Side-chain changes in a minibinder against a Pleosporineae tautomerase-like protein

The surface covered by this binder consisted of two helical stretches and an adjoining loop, with nonpolar side chains lying among charged and polar ones. It belonged to a tautomerase cis-CaaD-like domain-containing protein from Pleosporineae.

Target sequence: MPHYMVYHSCDISQQQYQAFASALTKLHCDLFSAPSAFVNITFLPSPSSSSTSTSSPTVHTFVGAHSHPTNFIHAHLRPRGPSNAPKLHTLVTTTMALWSEHIGTDSGRLDDVKALHNVFIFEDLVAGAEQGFVVPRAGGEGEWARENMGEFERREREGDEGMGRLVGELKAKMGE

Starting minibinder, 64 residues: SEAEVRRLARVLAQRGRTAGVVKERLERNAGEGNFDEAEDDFKEYQTVLSFYESAARKYKEASQ

In silico complex, binder last:
Amino acid sequence: MPHYMVYHSCDISQQQYQAFASALTKLHCDLFSAPSAFVNITFLPSPSSSSTSTSSPTVHTFVGAHSHPTNFIHAHLRPRGPSNAPKLHTLVTTTMALWSEHIGTDSGRLDDVKALHNVFIFEDLVAGAEQGFVVPRAGGEGEWARENMGEFERREREGDEGMGRLVGELKAKMGE
Amino acid sequence: SEAEVRRLARVLAQRGRTAGVVKERLERNAGEGNFDEAEDDFKEYQTVLSFYESAARKYKEASQ
């Protein structure tokens, strides 16, 4: 249900995409008790201005009124109220460490092309639908999963592998 | 490589600091009788520790 938008000007390989996306999905699910099938992560690269390219950059970033290509993350989460702020701090610091572990550096410096310049959390996901299901309020996942289990299982039987993984994950949590 | 080992060491230090912050909050809530909040803090602490342990395994492998 969250959407993490990973904007980057540095080169990132497919292997790094997979490693970072897997780790960030696990982090979110562990912190918020969320099903992994509804964690969205999108990587948005800037066009390269390498020596052989004739096209101008299509993304223009300014910091302190000066042009600086950066890498940054916007996370769109469901609102959980002011008491959630410490957990969001943990999300930020751990995400910063995931970047340095899997992708780039830990410097935070504007002049380091592999640094993660910023991570901003937005508690602005007030309504939505995902995979044809209306998104529940944060904390309503248990009831929502029970109410929709029949449809998840129907889609699994029809060959939806993602729903099959979701059903397995939800049943494992219920059998704890 | 030595550069990867140093980078992973910094990752571990950062995750250790995060775990420390969560642990202090856990202890404060438990000491104040905020037991529902302390239970949630403990789950958060376990999460940060699991990421620490994952990075520690990579650090050990890179150091060989």
């Amino acid at each position: 249900m969250p959407h993490y938008m990973v904007y980057h000007s540095c080169d990132i390989s497919q292997q790094q995409y997979q490693a970072f996306a897997s780790a960030l999905t696990k982090l979110h699910c562990d912190l918020f008790s969320a099903p992994s099938a509804f964690v969205n992560i999108t990587f948005l690269p800037s066009p390269s201005s390498s020596s052989t390219s004739t096209s101008s950059p299509t993304v223009h970033t300014f910091v302190g009124a000066h042009s600086h290509p950066t890498n940054f993350i916007h996370a769109h989460l469901r609102p959980r109220g002011p008491s959630n702020a410490p957990k969001l701090h943990t999300l930020v610091t751990t995400t910063m460490a995931l970047w340095s572990e899997h992708i780039g550096t830990d410097s935070g410096r504007l002049d380091d092309v592999k640094a993660l310049h910023n991570v901003f959390i937005f508690e602005d996901l007030v309504a939505g639908a995902e995979q044809g299901f209306v998104v529940p309020r944060a904390g309503g996942e248990g009831e929502w999963a029970r109410e929709n289990m029949g449809e998840f299982e129907r889609r699994e039987r029809e060959g939806d592998e993602g729903m099959g993984r979701l059903v397995g994950e939800l049943k494992a949590k219920m059998g704890e | 490589s030595e550069a990867e080992v140093r980078r992973l060491a910094r990752v571990l230090a950062q995750r250790g600091r995060t775990a420390g912050v969560v642990k202090e909050r856990l202890e404060r809530n438990a000491g104040e009788g905020n037991f529902d909040e302390a239970e949630d803090d403990f789950k958060e602490y376990q999460t940060v520790l699991s990421f620490y342990e994952s990075a520690a395994r990579k650090y050990k492998e890179a150091s060989q």

All structures and changes in binding described here were computed, and none was measured.

At the start, the binder's first helix laid Arg7, Val11, Gln14, Arg15, Thr18 and Arg25 along the target from Glu101 back to Pro86, while binder Arg10 reached Asp106 in the target's loop. The second helix set Glu44 against target Lys87 and Thr90, Thr47 and Phe51 against the target's other helical stretch, and Lys58 against target Glu101. Each variant was made from the best design so far, the parent, and compared with it. Changes always refer to binder residues.

Thr47Val was predicted to impair binding severely. The threonine had rested against target Asp30 and Leu31, and the variant could not be placed reliably. Valine only swaps a hydroxyl for a methyl, and the contacts did not explain so large an effect.

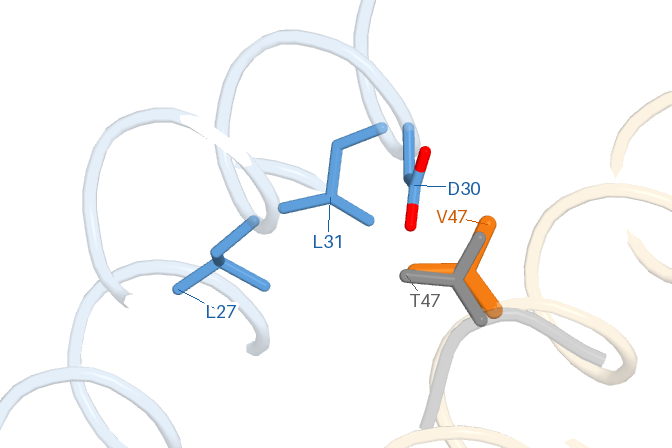
Thr47Val, with the old side chain in gray, the new one in orange, and target Leu27, Asp30 and Leu31 in blue. Only one of the repeated predictions is pictured each time, with dashes for its possible hydrogen bonds; the text follows the consensus of the predictions, so the two can differ.

Gln14Arg/Thr47Val/Ala55Val scored below the parent. Arg14 lay against target Met96 and Ala97, exchanging a hydrogen bond to the Ala97 backbone for one to the Asp106 backbone. Val47 kept the threonine's neighbors, and Val55 leaned on target Glu101 as binder Lys58 lost its packing there. No single change could be blamed.

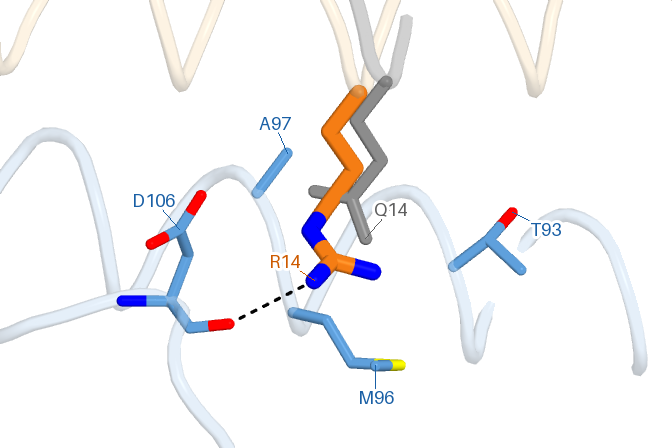
Gln14Arg beside target Thr93, Met96, Ala97 and Asp106.

With Arg10Tyr/Phe51Met/Lys58Met, predicted affinity was much lower. No dependable complex emerged. The changes removed salt bridges to target Asp106 and Glu101, along with the ring that had covered target Ala23, Lys26, Leu27 and Leu98, and any of these losses might have mattered.

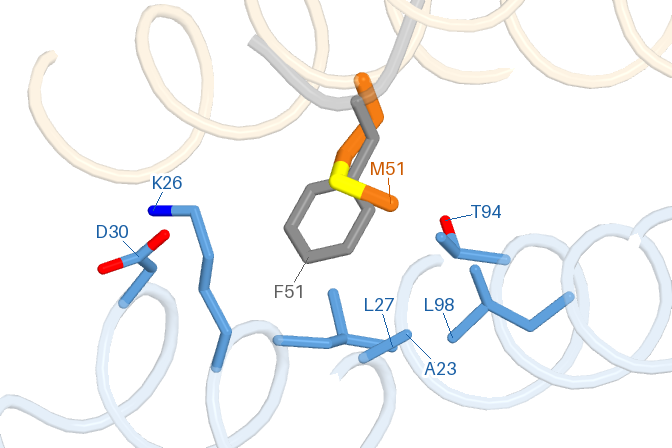
Phe51Met among target Ala23, Lys26, Leu27 and Leu98.

Arg10Tyr alone was predicted to improve binding and became the parent. Whereas arginine had paired with target Asp106, tyrosine spread across Ser100, Asp106 and Ser107. Binder Arg6 took over the salt bridge, and binder Gln14 gained a hydrogen bond to target Ser100. The ring probably helped by covering more of the loop while its acid still had a partner.

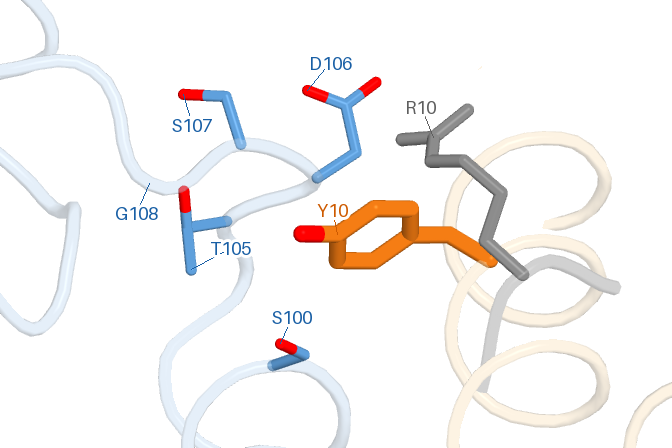
Arg10Tyr with target Ser100, Asp106 and Ser107.

Val22Ile left predicted binding essentially unchanged and was not kept. Both side chains only grazed target Thr90 from the first helix, so the extra carbon apparently had little to engage.

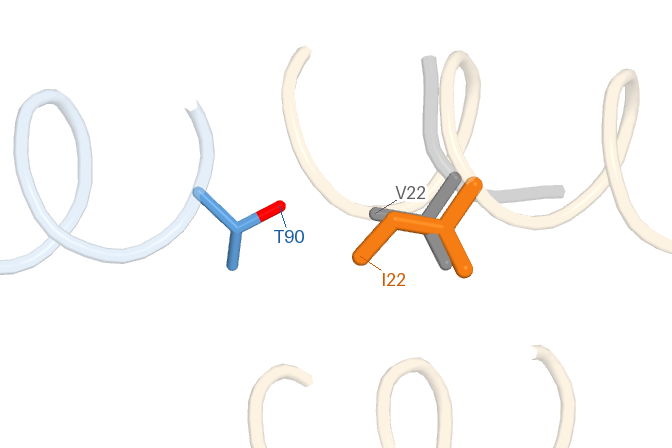
Val22Ile near target Thr90.

Arg7Ile/Tyr10Trp/Lys58Gln scored far below the parent, and its placement was uncertain. Isoleucine could not reproduce arginine's hydrogen bond to the target Glu101 backbone, nor glutamine the salt bridge to its side chain. Tryptophan also put more bulk beside the loop, so the causes could not be separated.

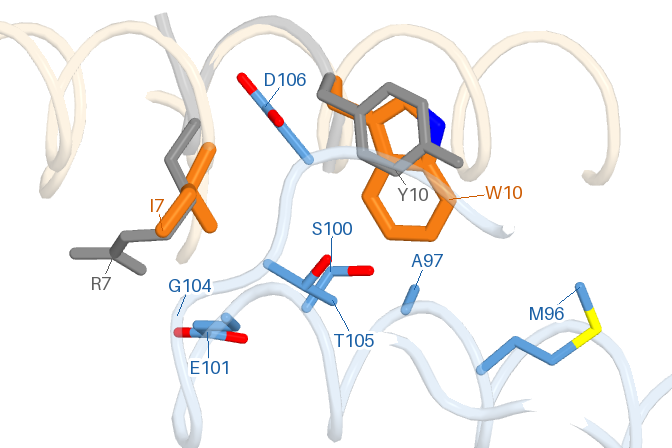
Arg7Ile and Tyr10Trp, overlaid on the parent's pose, with target Ser100, Glu101 and Asp106.

For Gln14Glu/Arg15Leu/Arg25Tyr, predicted binding was greatly reduced. Glu14 lost the hydrogen bond to target Ser100 and only skimmed the surface. Leu15 still met target Ala97 but could not pair with Glu101, while Tyr25 stayed on target Pro86. Removing two positive charges and adding a negative one may have suited this acidic region poorly.

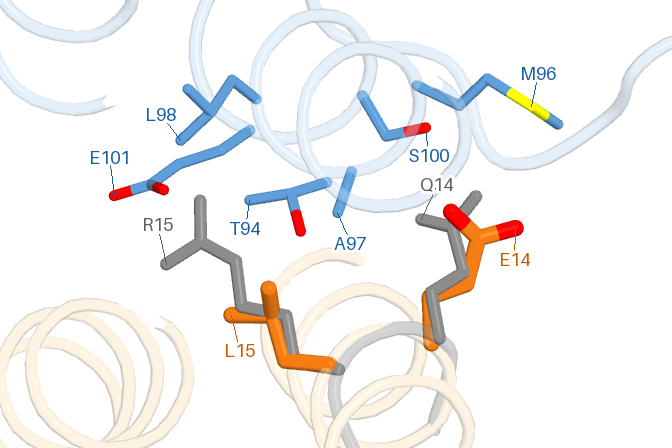
Gln14Glu and Arg15Leu facing target Met96, Ala97, Ser100 and Glu101.

Tyr10Thr lowered predicted affinity sharply. Threonine touched target Asp106 but no longer Ser100 or Ser107, and the binder lost both the Arg6 salt bridge and the Gln14 bond to Ser100. In this parent, the ring seemed to support its neighbors' contacts as well as its own.

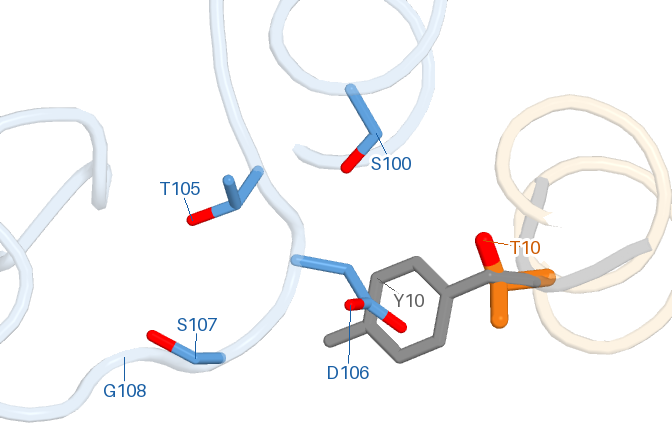
Tyr10Thr with target Ser100, Asp106 and Ser107.

Phe51Ser was predicted to impair binding greatly, and no reliable arrangement was found. Phenylalanine had lain against target Lys26, Leu27 and Leu98, spanning both helical stretches. Small, polar serine presumably could not bury that largely nonpolar patch.

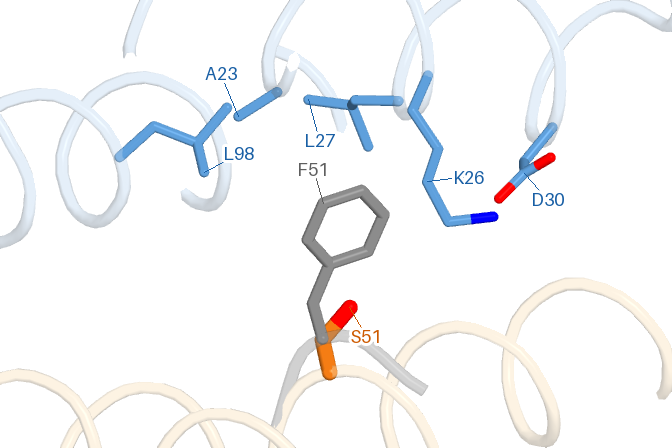
Phe51Ser, overlaid on the parent's pose, with target Lys26, Leu27 and Leu98.

Leu8Met scored about level with the parent, which was retained. Leucine had made no lasting contact, whereas methionine reached target Glu101. An added contact need not help, perhaps especially between a nonpolar side chain and an acidic one.

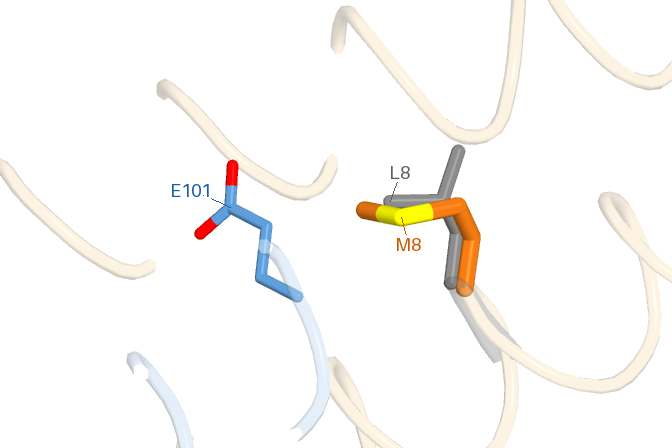
Leu8Met beside target Glu101.

Predicted affinity was far lower with Lys58Phe, which could not be positioned with confidence. Lysine had formed a salt bridge with target Glu101, and a bulky, uncharged ring was probably a poor partner for that carboxylate.

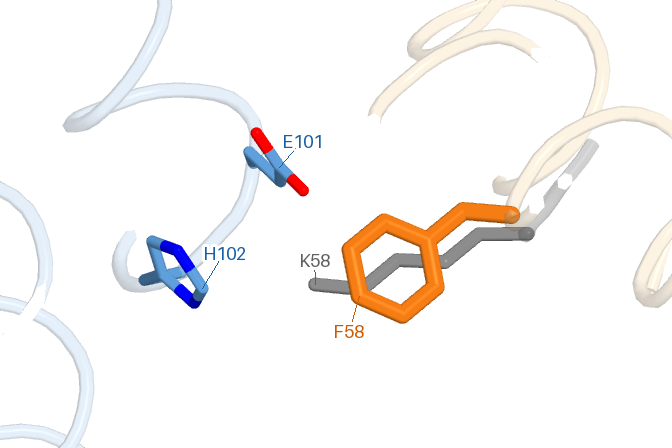
Lys58Phe near target Glu101 and His102.

Thr47Val, now made on the Tyr10 parent, improved predicted binding and was carried forward. Valine sat against target Asp30 and Leu31 as threonine had, although binder Asp40 lost a salt bridge to target Lys87. A less polar side chain might suit Leu31, but the contacts did not explain why the same change had fared so badly before. Its effect depended on position 10, on the other helix.

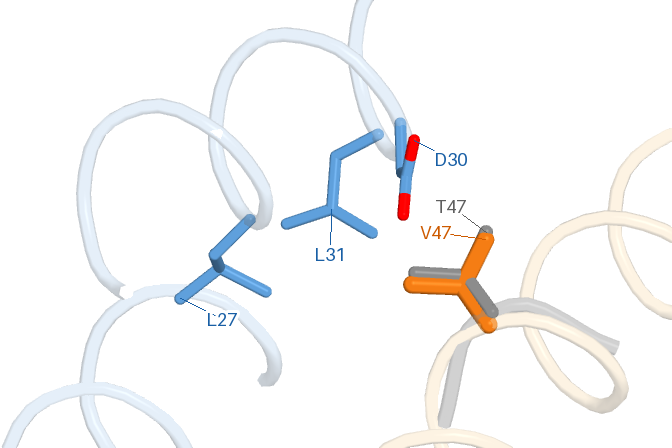
Thr47Val with target Leu27, Asp30 and Leu31.

Arg15Leu scored far below this new parent. Leucine kept target Ala97 and added Thr94, but gave up the salt bridge to Glu101. Binder Arg7 and Tyr10 also lost contacts in and near the loop, suggesting that the disturbance spread along the helix.

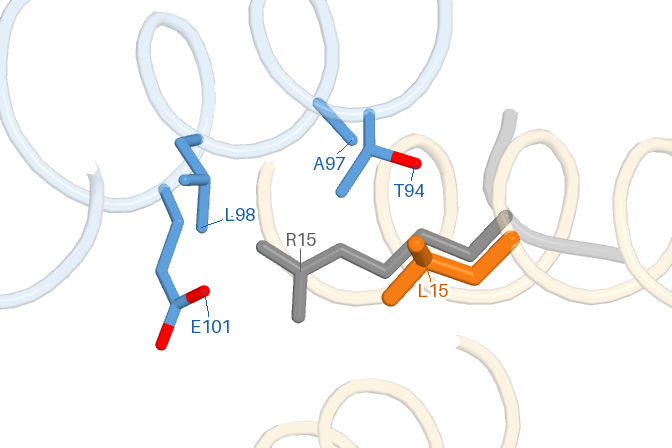
Arg15Leu facing target Thr94, Ala97 and Glu101.

Val11Ala greatly reduced predicted binding. Alanine still touched target Ser100 and Glu101, so the contacts offered no clear explanation. Valine's two extra carbons may have filled the space more snugly.

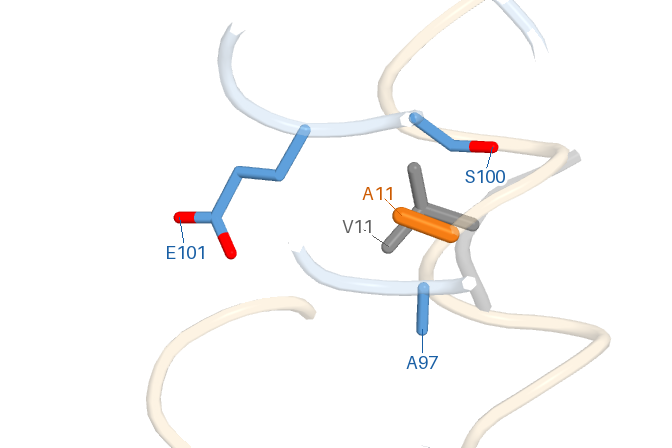
Val11Ala beside target Ala97, Ser100 and Glu101.

Tyr10Phe/Arg15Val/Val22Met gave much lower predicted affinity and no trustworthy model of the complex. It removed the hydroxyl at position 10, ended the pairing of binder Arg15 with target Glu101, and lengthened a peripheral side chain. The lost charge was a plausible contributor, though it was not isolated here.

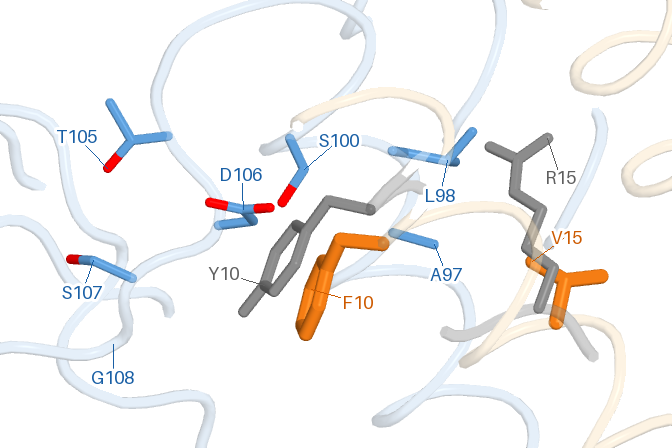
Tyr10Phe and Arg15Val with target Ala97, Ser100, Asp106 and Ser107.

Gln14Arg/Arg15Leu/Ala19Leu gave higher predicted affinity and became the parent. Arg14 gave up the hydrogen bond to target Ser100 but covered Met96 as well as Ala97, a reminder that arginine's long stem can pack like a hydrocarbon. Leu15 again met target Thr94 and Ala97 without the salt bridge, and position 19 still made no consistent contact. Since Arg15Leu alone had been very costly, one or both companions evidently compensated, possibly through Arg14 restoring positive charge nearby.

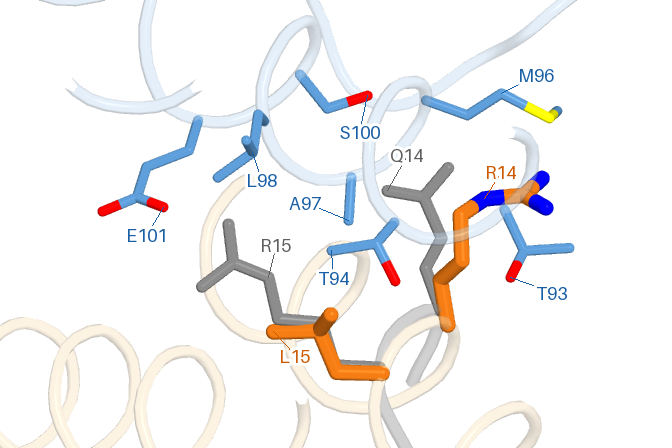
Gln14Arg and Arg15Leu facing target Thr94, Met96, Ala97 and Glu101.

With Tyr10Leu, predicted binding was about unchanged, and tyrosine stayed. Leucine touched only target Asp106, as threonine had earlier, but binder Arg14 now gained a salt bridge to that residue. This pairing, or leucine's greater bulk than threonine, may have offset the lost ring contacts.

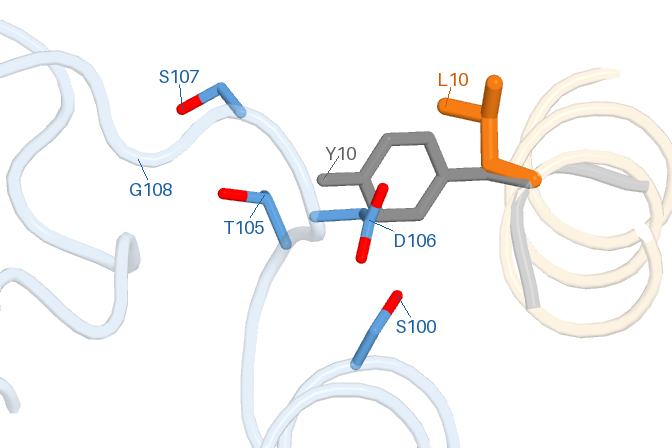
Tyr10Leu with target Ser100, Asp106 and Ser107.

Leu8Tyr/Tyr10Lys/Phe51His was predicted to impair binding. Tyr8 settled against target Glu101, Lys10 retained only target Asp106, and binder Arg14 again paired with that acid. His51 kept target Leu27 and Leu98 but lost Lys26. A smaller, more polar ring may have suited that patch less well, although the other changes could have contributed.

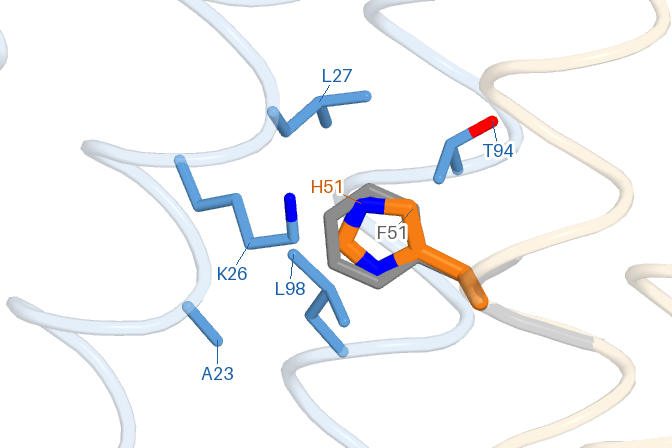
Phe51His among target Lys26, Leu27 and Leu98.

The best design overall carried Arg10Tyr/Gln14Arg/Arg15Leu/Ala19Leu/Thr47Val. Its interface was modelled with confidence, and its predicted binding was far better than that of the starting design.

Final sequence: SEAEVRRLAYVLARLGRTLGVVKERLERNAGEGNFDEAEDDFKEYQVVLSFYESAARKYKEASQ

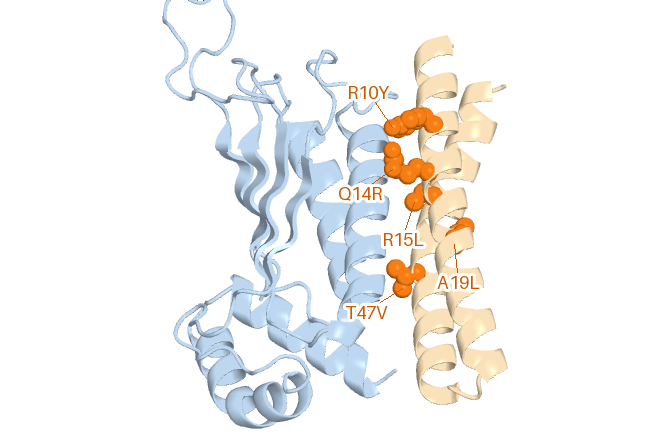
The whole final complex, with the target in pale blue, the binder in pale orange, and side chains that differ from the start as orange spheres.

On the binder's second helix, the predictions favored a large nonpolar ring at position 51 over target Lys26, Leu27 and Leu98, and a positive charge at 58 for target Glu101. Valine at 47, against target Asp30 and Leu31, was favored only once Tyr10 was present.

On the first helix, they favored valine over alanine at 11, and tyrosine at 10 across the target's loop, with binder Arg6 pairing with target Asp106. Leucine at 10 did about as well in the design containing Arg14. Position 15 called for arginine unless its leucine came with Arg14 and Leu19, a combination that scored higher and covered target Thr94, Met96 and Ala97. Binder Arg7, Thr18, Arg25 and Glu44 also lined the interface, but none was tested alone.

The predictions argued against small side chains at binder positions 10, 11 and 51, against an aromatic ring in place of Lys58, and against leaving both 14 and 15 without a positive charge. Because Thr47Val and Arg15Leu each fared differently in different company, these preferences are best rechecked whenever the rest of the binder changes.